# A Nanobody Interface on a Putative Acyltransferase

The target is a putative acyltransferase, and the sequence shown may be only one domain of it.

Target sequence: MSKEIYIRQYLQEDFERLCQIHDPARQEELDLANLSEAFIPLSIAADREGLFDYQILVAEMERFVVGFVAFTDDELAWLYVDREYSRYGIGTALVNVVLKLIDTNDRLEAKKSRESDSFWL

Starting nanobody sequence: QVQLQESGGGLVQAGGSLRLSCAVSGIAVNILDMYWYRQAPGKQRELVAIIGSQNWIFYADSAKGRFTISRDNTKNTVYLQMDNLKPEDTAVYYCNADYGTSSYWGQGTQVTVSS

Predicted starting complex, target first:
Amino acid sequence: MSKEIYIRQYLQEDFERLCQIHDPARQEELDLANLSEAFIPLSIAADREGLFDYQILVAEMERFVVGFVAFTDDELAWLYVDREYSRYGIGTALVNVVLKLIDTNDRLEAKKSRESDSFWL
Amino acid sequence: QVQLQESGGGLVQAGGSLRLSCAVSGIAVNILDMYWYRQAPGKQRELVAIIGSQNWIFYADSAKGRFTISRDNTKNTVYLQMDNLKPEDTAVYYCNADYGTSSYWGQGTQVTVSS
């Protein structure tokens, strides 16, 4: 079994799989916090909470989507990993890609403001 | 001291292939998150691909399906295999690694894709 995690941009056909990942994990999260009645499935929450206003990455293992993250330049808003795949570091991998994408933009701006310093690394 | 050195660039016709190498010295490549970027003249540098120390991989949309990042720990080298090249892939390609608070960059290798 491959242990590689492939991270890519969200595609519309992924949405049903995102629901399958989100709903059980969110229900459990709320149950543990004694907030079981607050559960809203992703099929409703996506529109209500504006999921598609975010940038979305998905993680695949063996061509199967097993996690996703939704983010902006200054917010990690959604992060869910399929509970059957919790021991592969998928959440960490998704966060690392997000941070690098955000950091790349910030680093480029910082290099422009400190041009002389960047030559001496 | 950590050094990165790219090689493998050149002139190629559209539809062709190139394999870029990033040789790393001063540190074992397998503990690094390694990045390929590219920059065309007059444009912002853009991320192409990542290979993480825990073998996680990311491809930007421009690279997906055509480029493959890989790592050879015995040669301490990261590769970018570029297939089905297009003129819009013309750029200087850079490898990059972060270690601690320091960021290390290679000198870049020119890739030119003719139509």

Structures and binding outcomes alike are computed estimates that no experiment has yet tested. Residues are numbered sequentially along each chain, not by an antibody scheme.

## CDR2 position 56, between strand and helix

Round 1 replaced a tryptophan in CDR2 with an aspartate, W56D. In the starting design, W56 lay against A93, N96 and V97 on one helix of the target. The modelled interface improved, and W56D was carried forward. D56 kept its contacts with the target's A93 and N96 and formed a salt bridge with K100. The pose shifted as well: the binder's D33 also paired with K100, while D98 gave up its salt bridge to that lysine. The likeliest gain is the new negative charge near a positive one, though the shift makes this tentative.

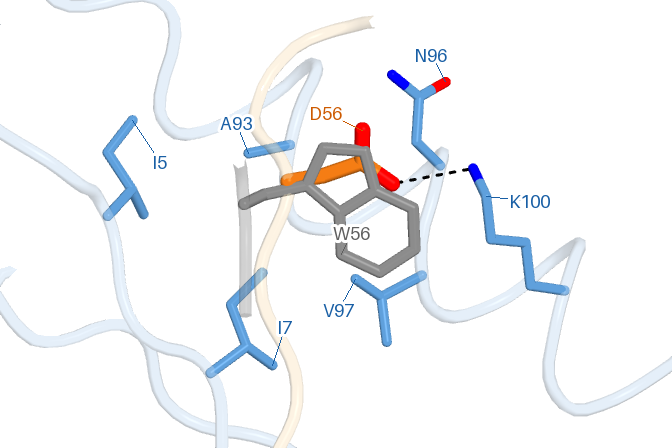
W56D in CDR2, with the old side chain in gray, the new one in orange and the target's I5, I7, A93, N96, V97 and K100 in blue. Here and below, any dashes link polar atoms that lie close in one sampled model; only those that persist from model to model count as bonds in the text.

Round 2 returned an aromatic ring to the same place with D56F, at the cost of the aspartate's contacts with A93 and N96 and its salt bridge with K100. The mutation was predicted to be harmless but no more than that, so D56 stayed in the best design so far. F56 reached I5 and I7 on the target's strand as well as A93, N96 and V97 on the helix. Meanwhile D33 lost its salt bridge with K100, and Y35 came to rest on that lysine instead. Apolar contact probably made up for the lost charge pairing.

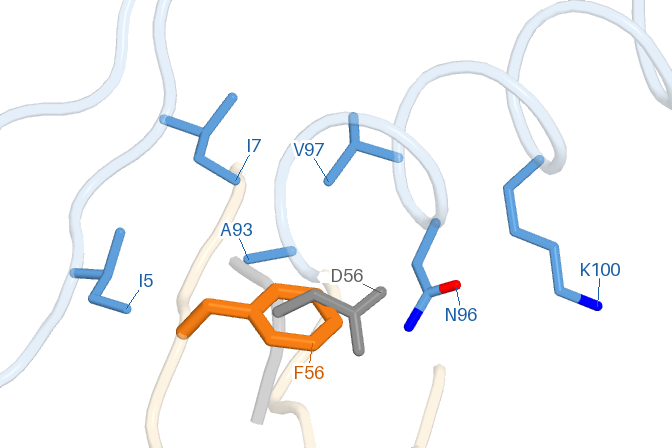
D56F in CDR2, shown with the target's I5, I7, A93, N96, V97 and K100.

Round 3 tried the other common ring, D56Y, again giving up the aspartate's place beside A93, N96 and K100. This time the mutation was predicted to be helpful, and Y56 was carried forward. Its contacts were the same as those of F56: I5, I7, A93, N96 and V97, with Y35 again on K100. The contacts therefore do not explain why tyrosine did better than phenylalanine had. The two differ only by a hydroxyl, so a polar group on the ring may suit this mixed surface.

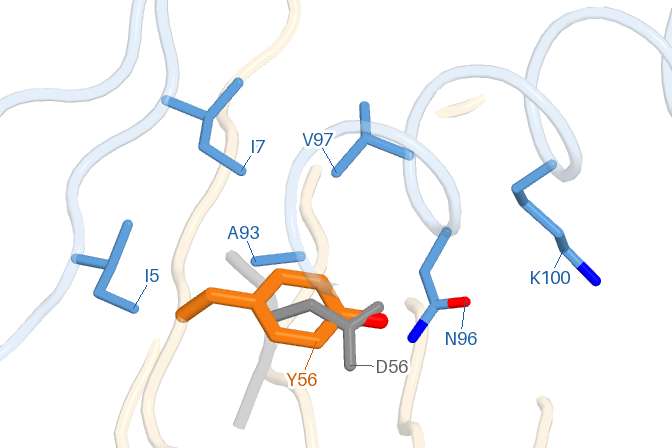
D56Y in CDR2, shown with the target's I5, I7, A93, N96, V97 and K100.

## CDR2 positions 55 to 57, along the target's first strand

Round 4 combined N55I in CDR2 with S103P in CDR3. The backbone of N55 was hydrogen-bonded to I5 of the target, whereas S103 had no lasting contact with it. The modelled interface deteriorated sharply, and both mutations were dropped. I55 kept the backbone bond, but its side chain now lay against E4. An apolar side chain is a poor match for a charged glutamate, which may be part of the reason, although the effect of S103P cannot be separated out.

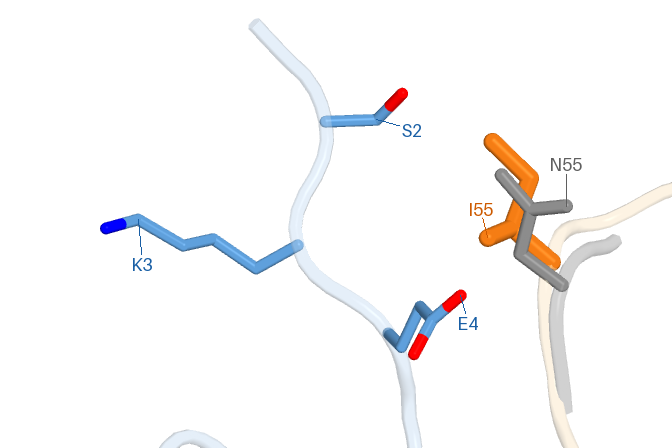
N55I in CDR2, shown with the target's S2, K3 and E4.

Round 5 changed two neighbours in CDR2, Y56M and I57L. Y56 touched I5, I7, A93, N96 and V97, while I57 made backbone hydrogen bonds with I5 and I7 and rested its side chain on Y6. The pair was predicted to be very harmful and was not kept. M56 held on to I7, A93 and V97 but lost I5 and N96. L57 retained both backbone bonds, yet its side chain met E4 rather than Y6. Losing the aromatic ring at 56 is one plausible cause, with I57L a possible contributor.

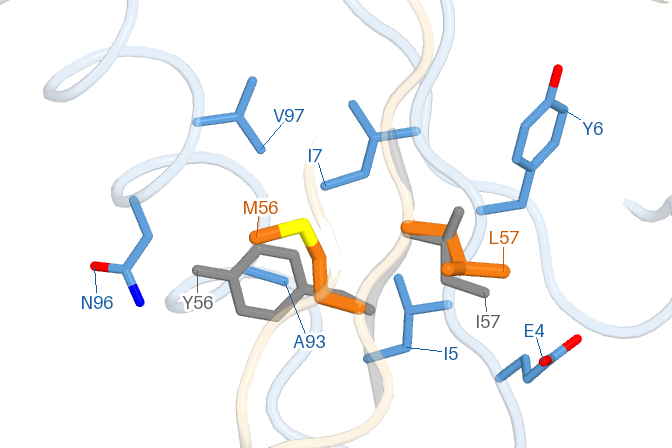
Y56M and I57L in CDR2, shown with the target's E4, I5, Y6, I7, A93, N96 and V97.

## CDR1 and the helix around K100

Round 6 moved to CDR1 with L32A and D33N. L32 had no steady contact with the target, and D33 only grazed the target's N96. The modelled interface improved, and both mutations were carried forward. Little changed in the contacts: A32 still touched nothing, N33 still grazed N96, and I50 lost its contact with K100. The contacts therefore do not explain the gain. Removing an apolar side chain, a negative charge or both may have helped, but the round does not say which.

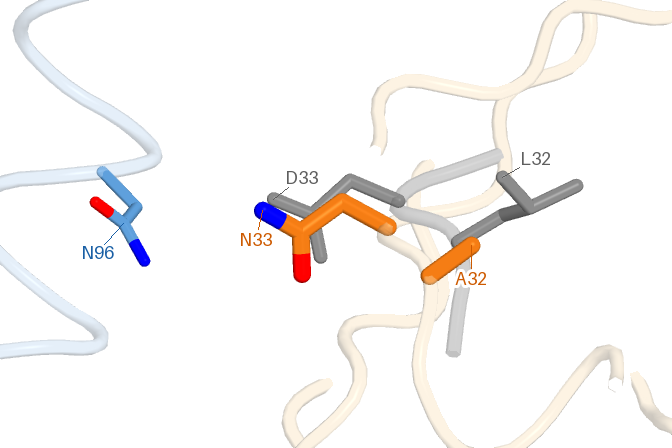
L32A and D33N in CDR1, shown with the target's N96.

Round 7 tested Y35E, also in CDR1. Y35 lay against K100, as did the framework residue Y37. The mutation was predicted to be harmful, so Y35 stayed. E35 did form a salt bridge with K100 and remained in contact with it, and I50 touched the lysine too, but Y37 no longer did. The added charge pairing evidently did not compensate in the model, perhaps because the tyrosine's broad aromatic surface was worth more here.

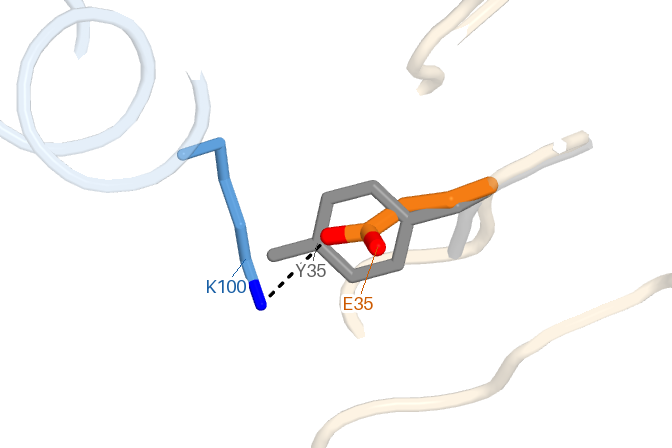
Y35E in CDR1, shown with the target's K100.

## The CDR2 aromatics and their neighbours

Round 8 went back to position 56 with Y56F, which removed only a hydroxyl. In the best design so far, Y56 touched I5, I7, A93 and V97. The modelled interface deteriorated, and tyrosine was retained. F56 kept all of those neighbours and even added N96, so the listed contacts again fail to account for the result. As in round 3, the hydroxyl is the only chemical difference, and its polarity may matter at this position.

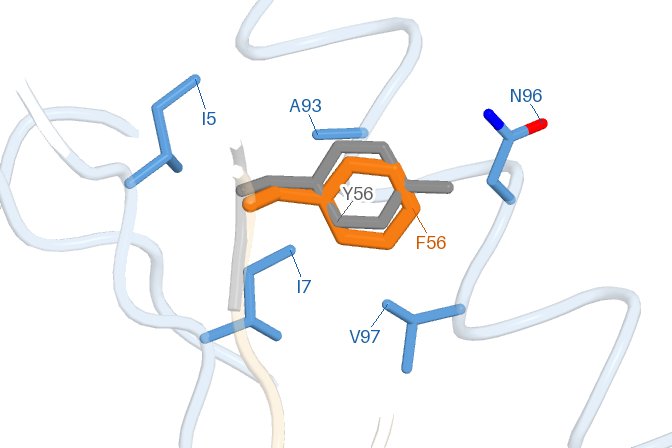
Y56F in CDR2, shown with the target's I5, I7, A93, N96 and V97.

Round 9 paired Y56W with Y59F, both in CDR2. Y56 had the contacts just described, and Y59 came only lightly near I7. The pair was predicted to be very harmful, and neither mutation was kept. W56 touched I5, A93, N96 and V97 but lost I7, while I50 lost V97. F59 made only faint contact with Y6 and I7. The larger tryptophan may fit less well between strand and helix, though Y59F could have contributed.

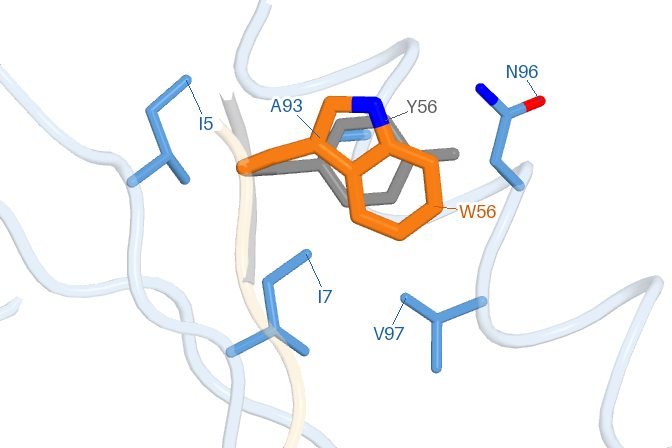
Y56W in CDR2, shown with the target's I5, I7, A93, N96 and V97.

Round 10 joined I50F to F58Y. I50 touched V97, and F58 sat among three apolar target residues, I7, V97 and L101. The outcome was a severe predicted loss, and the best design so far stood unchanged. The model no longer settled on a reliable way of docking, so there are no new contacts to interpret. Extra bulk at 50 or a hydroxyl placed among apolar neighbours at 58 could be to blame; the round does not distinguish them.

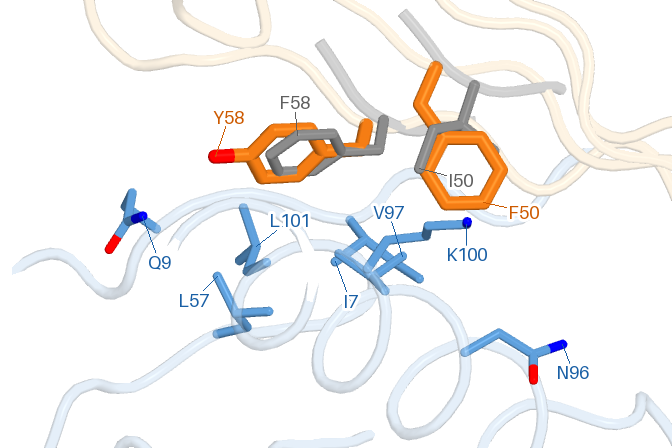
I50F and F58Y in CDR2, shown with the target's I7, Q9, L57, N96, V97, K100 and L101.

## CDR1 and CDR2 across the helix

Round 11 made a single change in CDR1, N33V, where the asparagine lightly brushed the target's N96. Slight as that contact was, the mutation was predicted to be very harmful, and N33 remained. No dependable docked arrangement emerged, so the new valine cannot be assigned any contacts. Valine is close to asparagine in size but has no polar group, which suggests that an apolar side chain is unwelcome beside the polar N96.

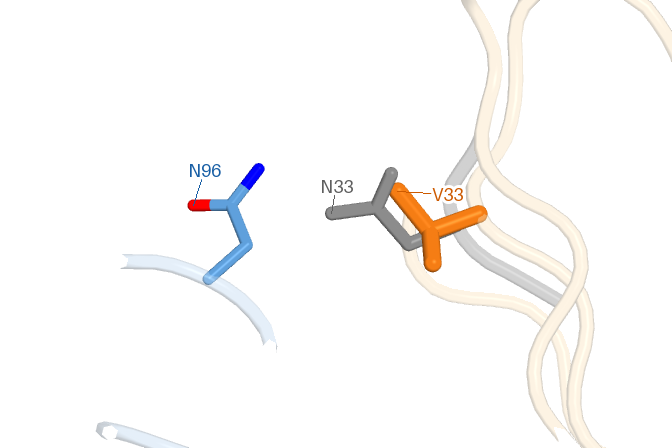
N33V in CDR1, shown with the target's N96.

Round 12 trimmed two aromatic residues together, Y35A in CDR1 and F58L in CDR2. Y35 covered K100, and F58 was in contact with I7, V97 and L101. The modelled interface deteriorated badly, and both original residues stayed. Here too the prediction gave no trustworthy placement of the binder on the target. Two aromatic rings had gone at once, a probable cause, but how much each loss mattered is unknown.

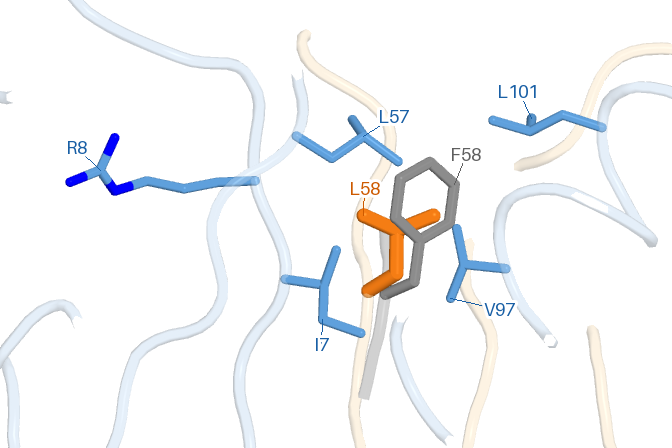
F58L in CDR2, shown with the target's I7, R8, L57, V97 and L101.

Round 13 combined N55Y and Y59H in CDR2. N55 was hydrogen-bonded to S2 and, through its backbone, to I5; Y59 was only faintly in touch with I7. The pair was predicted to be harmful and was left out. Y55 kept the backbone bond with I5 but lost the one to S2, and H59 still barely met I7. Elsewhere, D61 gained Q9 while Y37 lost K100. The missing bond to S2 is a reasonable suspect, with Y59H not excluded.

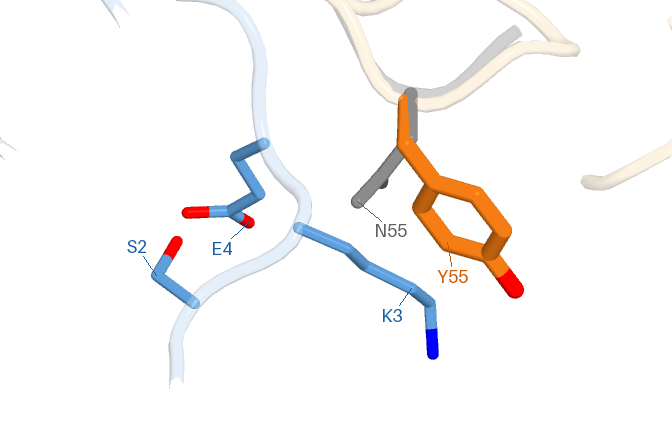
N55Y in CDR2, shown with the target's S2, K3 and E4.

Round 14 placed a proline in CDR1 with Y35P, again replacing the tyrosine that lay on K100. The modelled interface deteriorated, and Y35 was kept. P35 still touched K100, and I50 and D98 moved into contact with it as well, although Y37 dropped away. More neighbours around the lysine did not rescue the design. As with Y35E, the loss of the aromatic ring is the simplest explanation.

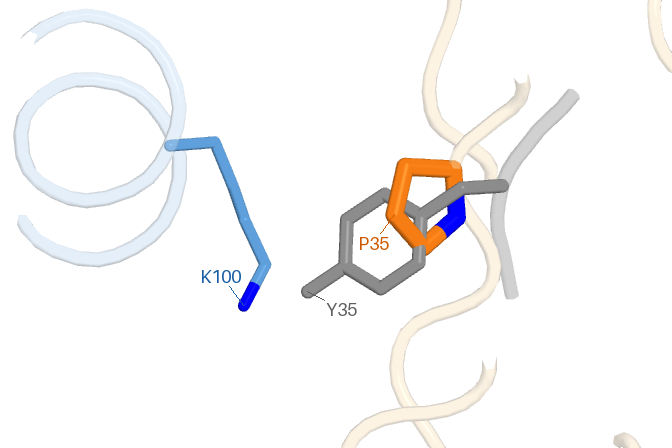
Y35P in CDR1, shown with the target's K100.

Round 15 restored the original aspartate in CDR1, N33D, and combined it with F58Y in CDR2. N33 grazed the target's N96, while F58 contacted I7, V97 and L101. Together they were predicted to be harmful, so neither was adopted. D33 had no steady contact, whereas Y58 kept every neighbour that F58 had. I50 gained K100, but the binder's K64 came close to the target's R8, which carries the same charge. A polar hydroxyl among apolar residues may have cost something, though N33D may also have played a part.

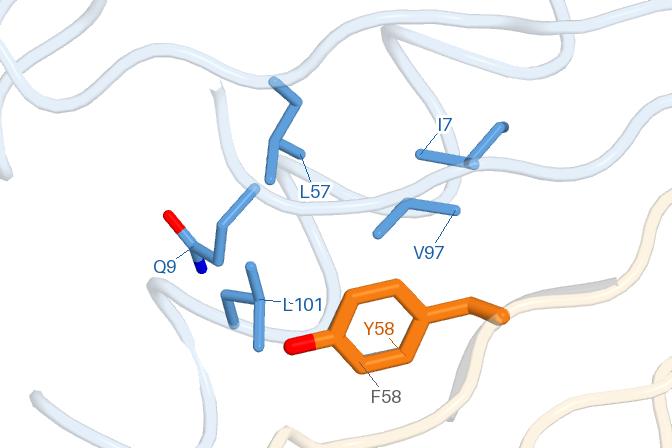
F58Y in CDR2, shown with the target's I7, Q9, L57, V97 and L101.

## CDR2 and CDR3 around the apolar patch and K100

Round 16 combined I31S in CDR1 with Y56D in CDR2. I31 had no lasting contact with the target, while Y56 touched I5, I7, A93 and V97. The modelled interface improved, and both mutations were carried forward. D56 kept only I5 and A93, and Q54 gained A93. No salt bridge from D56 to K100 appeared this time, so the contacts give no clear reason for the gain. Swapping an apolar side chain for a small polar one at 31 may have helped, but the credit cannot be divided.

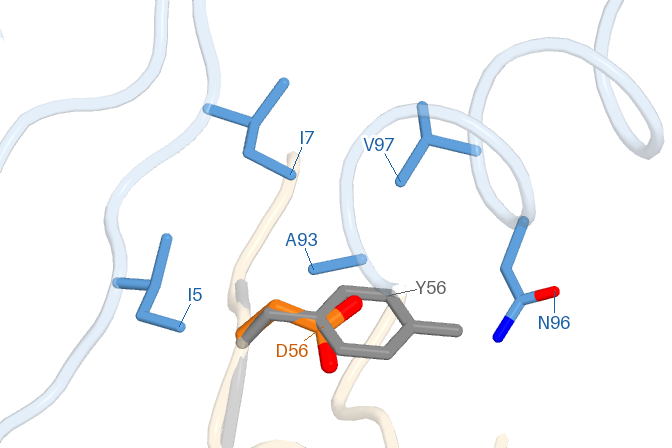
Y56D in CDR2, shown with the target's I5, I7, A93, N96 and V97.

Round 17 changed F58Y in CDR2 together with D98S in CDR3. F58 rested on I7, V97 and L101, and D98 held a salt bridge with K100. The pair was predicted to be very harmful, and both residues were retained. The modelling offered no firm docked structure from which to read new contacts. Serine carries no charge to pair with K100, so losing the salt bridge probably hurt, perhaps along with the added hydroxyl at 58.

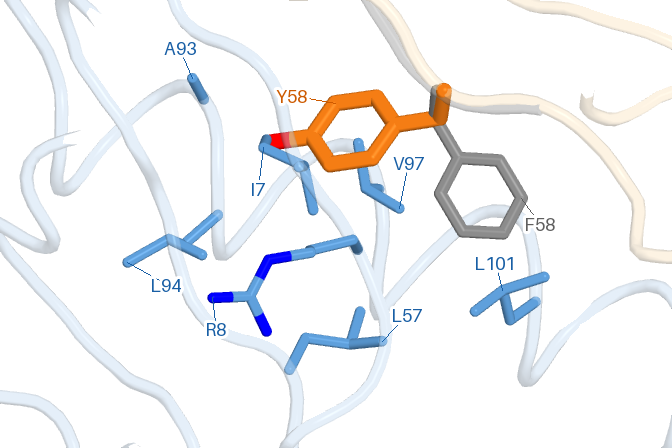
F58Y in CDR2, laid onto the earlier design's pose, with the target's I7, R8, L57, A93, L94, V97 and L101.

Round 18 tested position 58 alone with F58I, exchanging the ring against I7, V97 and L101 for a branched aliphatic side chain. The predicted damage was large, and F58 stayed. The model could not place this variant on the target with any certainty. Isoleucine is apolar too, so apolar character alone seems insufficient; the size and flat aromatic surface of phenylalanine probably matter.

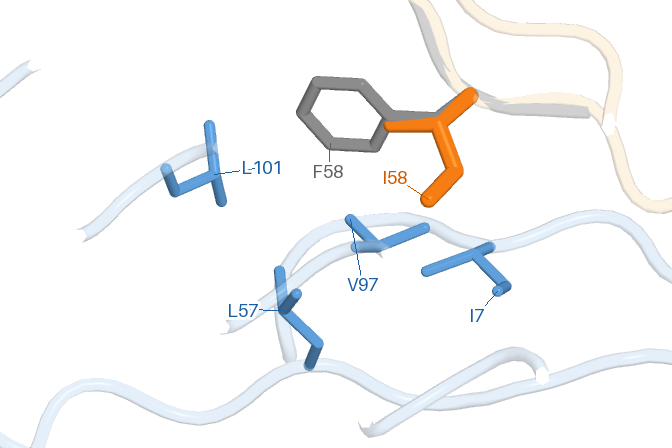
F58I in CDR2, laid onto the earlier design's pose, with the target's I7, L57, V97 and L101.

Round 19 turned to CDR3 with N96L. This is the binder's own N96, not the target residue of the same name, and it was hydrogen-bonded to K100. The modelled interface deteriorated severely, and the asparagine was kept. Once more, the binder had no well-defined position in the model. Leucine's side chain cannot form a hydrogen bond, so the loss of that polar link to K100 is the likely reason.

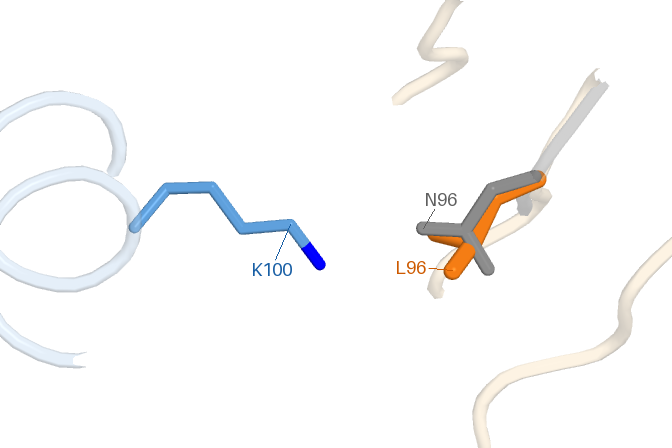
N96L in CDR3, laid onto the earlier design's pose, with the target's K100.

## The complete interface

The best design overall was the one reached in round 16. It differs from the start by I31S, L32A, D33N and W56D, and its predicted improvement over the start is large.

Final nanobody sequence: QVQLQESGGGLVQAGGSLRLSCAVSGIAVNSANMYWYRQAPGKQRELVAIIGSQNDIFYADSAKGRFTISRDNTKNTVYLQMDNLKPEDTAVYYCNADYGTSSYWGQGTQVTVSS

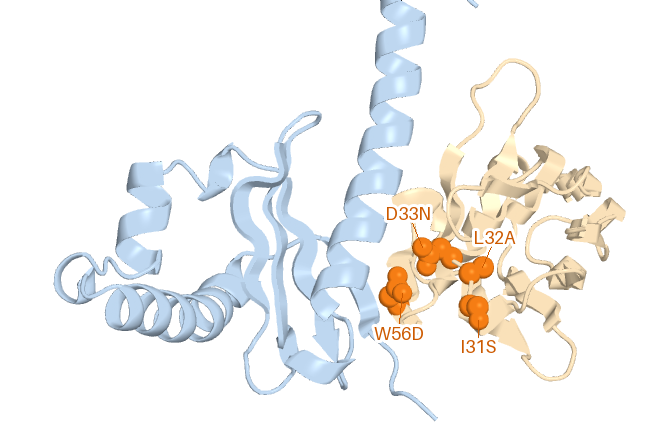
The whole final complex, with the target in pale blue, the binder in pale orange and the side chains that differ from the start as orange spheres.

## What this target wants from a binder

The predictions favor an aromatic anchor in the apolar patch formed by the target's I7, V97 and L101. Phenylalanine at binder position 58 fills that role. Isoleucine alone was very harmful in the model, and leucine and tyrosine did poorly in every combination tried.

Around the target's K100, they favor a mixture of aromatic and polar side chains. Y35 should keep its ring, since neither a glutamate's charge nor a proline replaced it. The binder's N96 should stay able to hydrogen-bond. D98 offers a matching negative charge, though its loss was tested only alongside F58Y.

Along the target's first strand, the binder's I57 supplies backbone hydrogen bonds to I5 and I7. N55 adds another to I5, and its side chain bonds to the backbone of S2 and K3. A polar asparagine is the safer choice at 55, although both replacements were tested in pairs.

Position 56 depends on its surroundings. Tyrosine outperformed aspartate early on, yet aspartate returned successfully together with I31S. Phenylalanine was weaker than tyrosine, and methionine and tryptophan fared badly in pairs, so a polar or hydroxyl-bearing side chain looks like the better choice.

In CDR1, position 33 favors asparagine and should not become valine. Small side chains at 31 and 32 accompanied gains, but always with another mutation, so their own value remains unsettled.

What to avoid is apolar replacement of the polar residues at 33 and 96, loss of the rings at 35 and 58, and the assumption that more contacts mean a better design. Several variants kept or gained neighbours and were still predicted to be worse.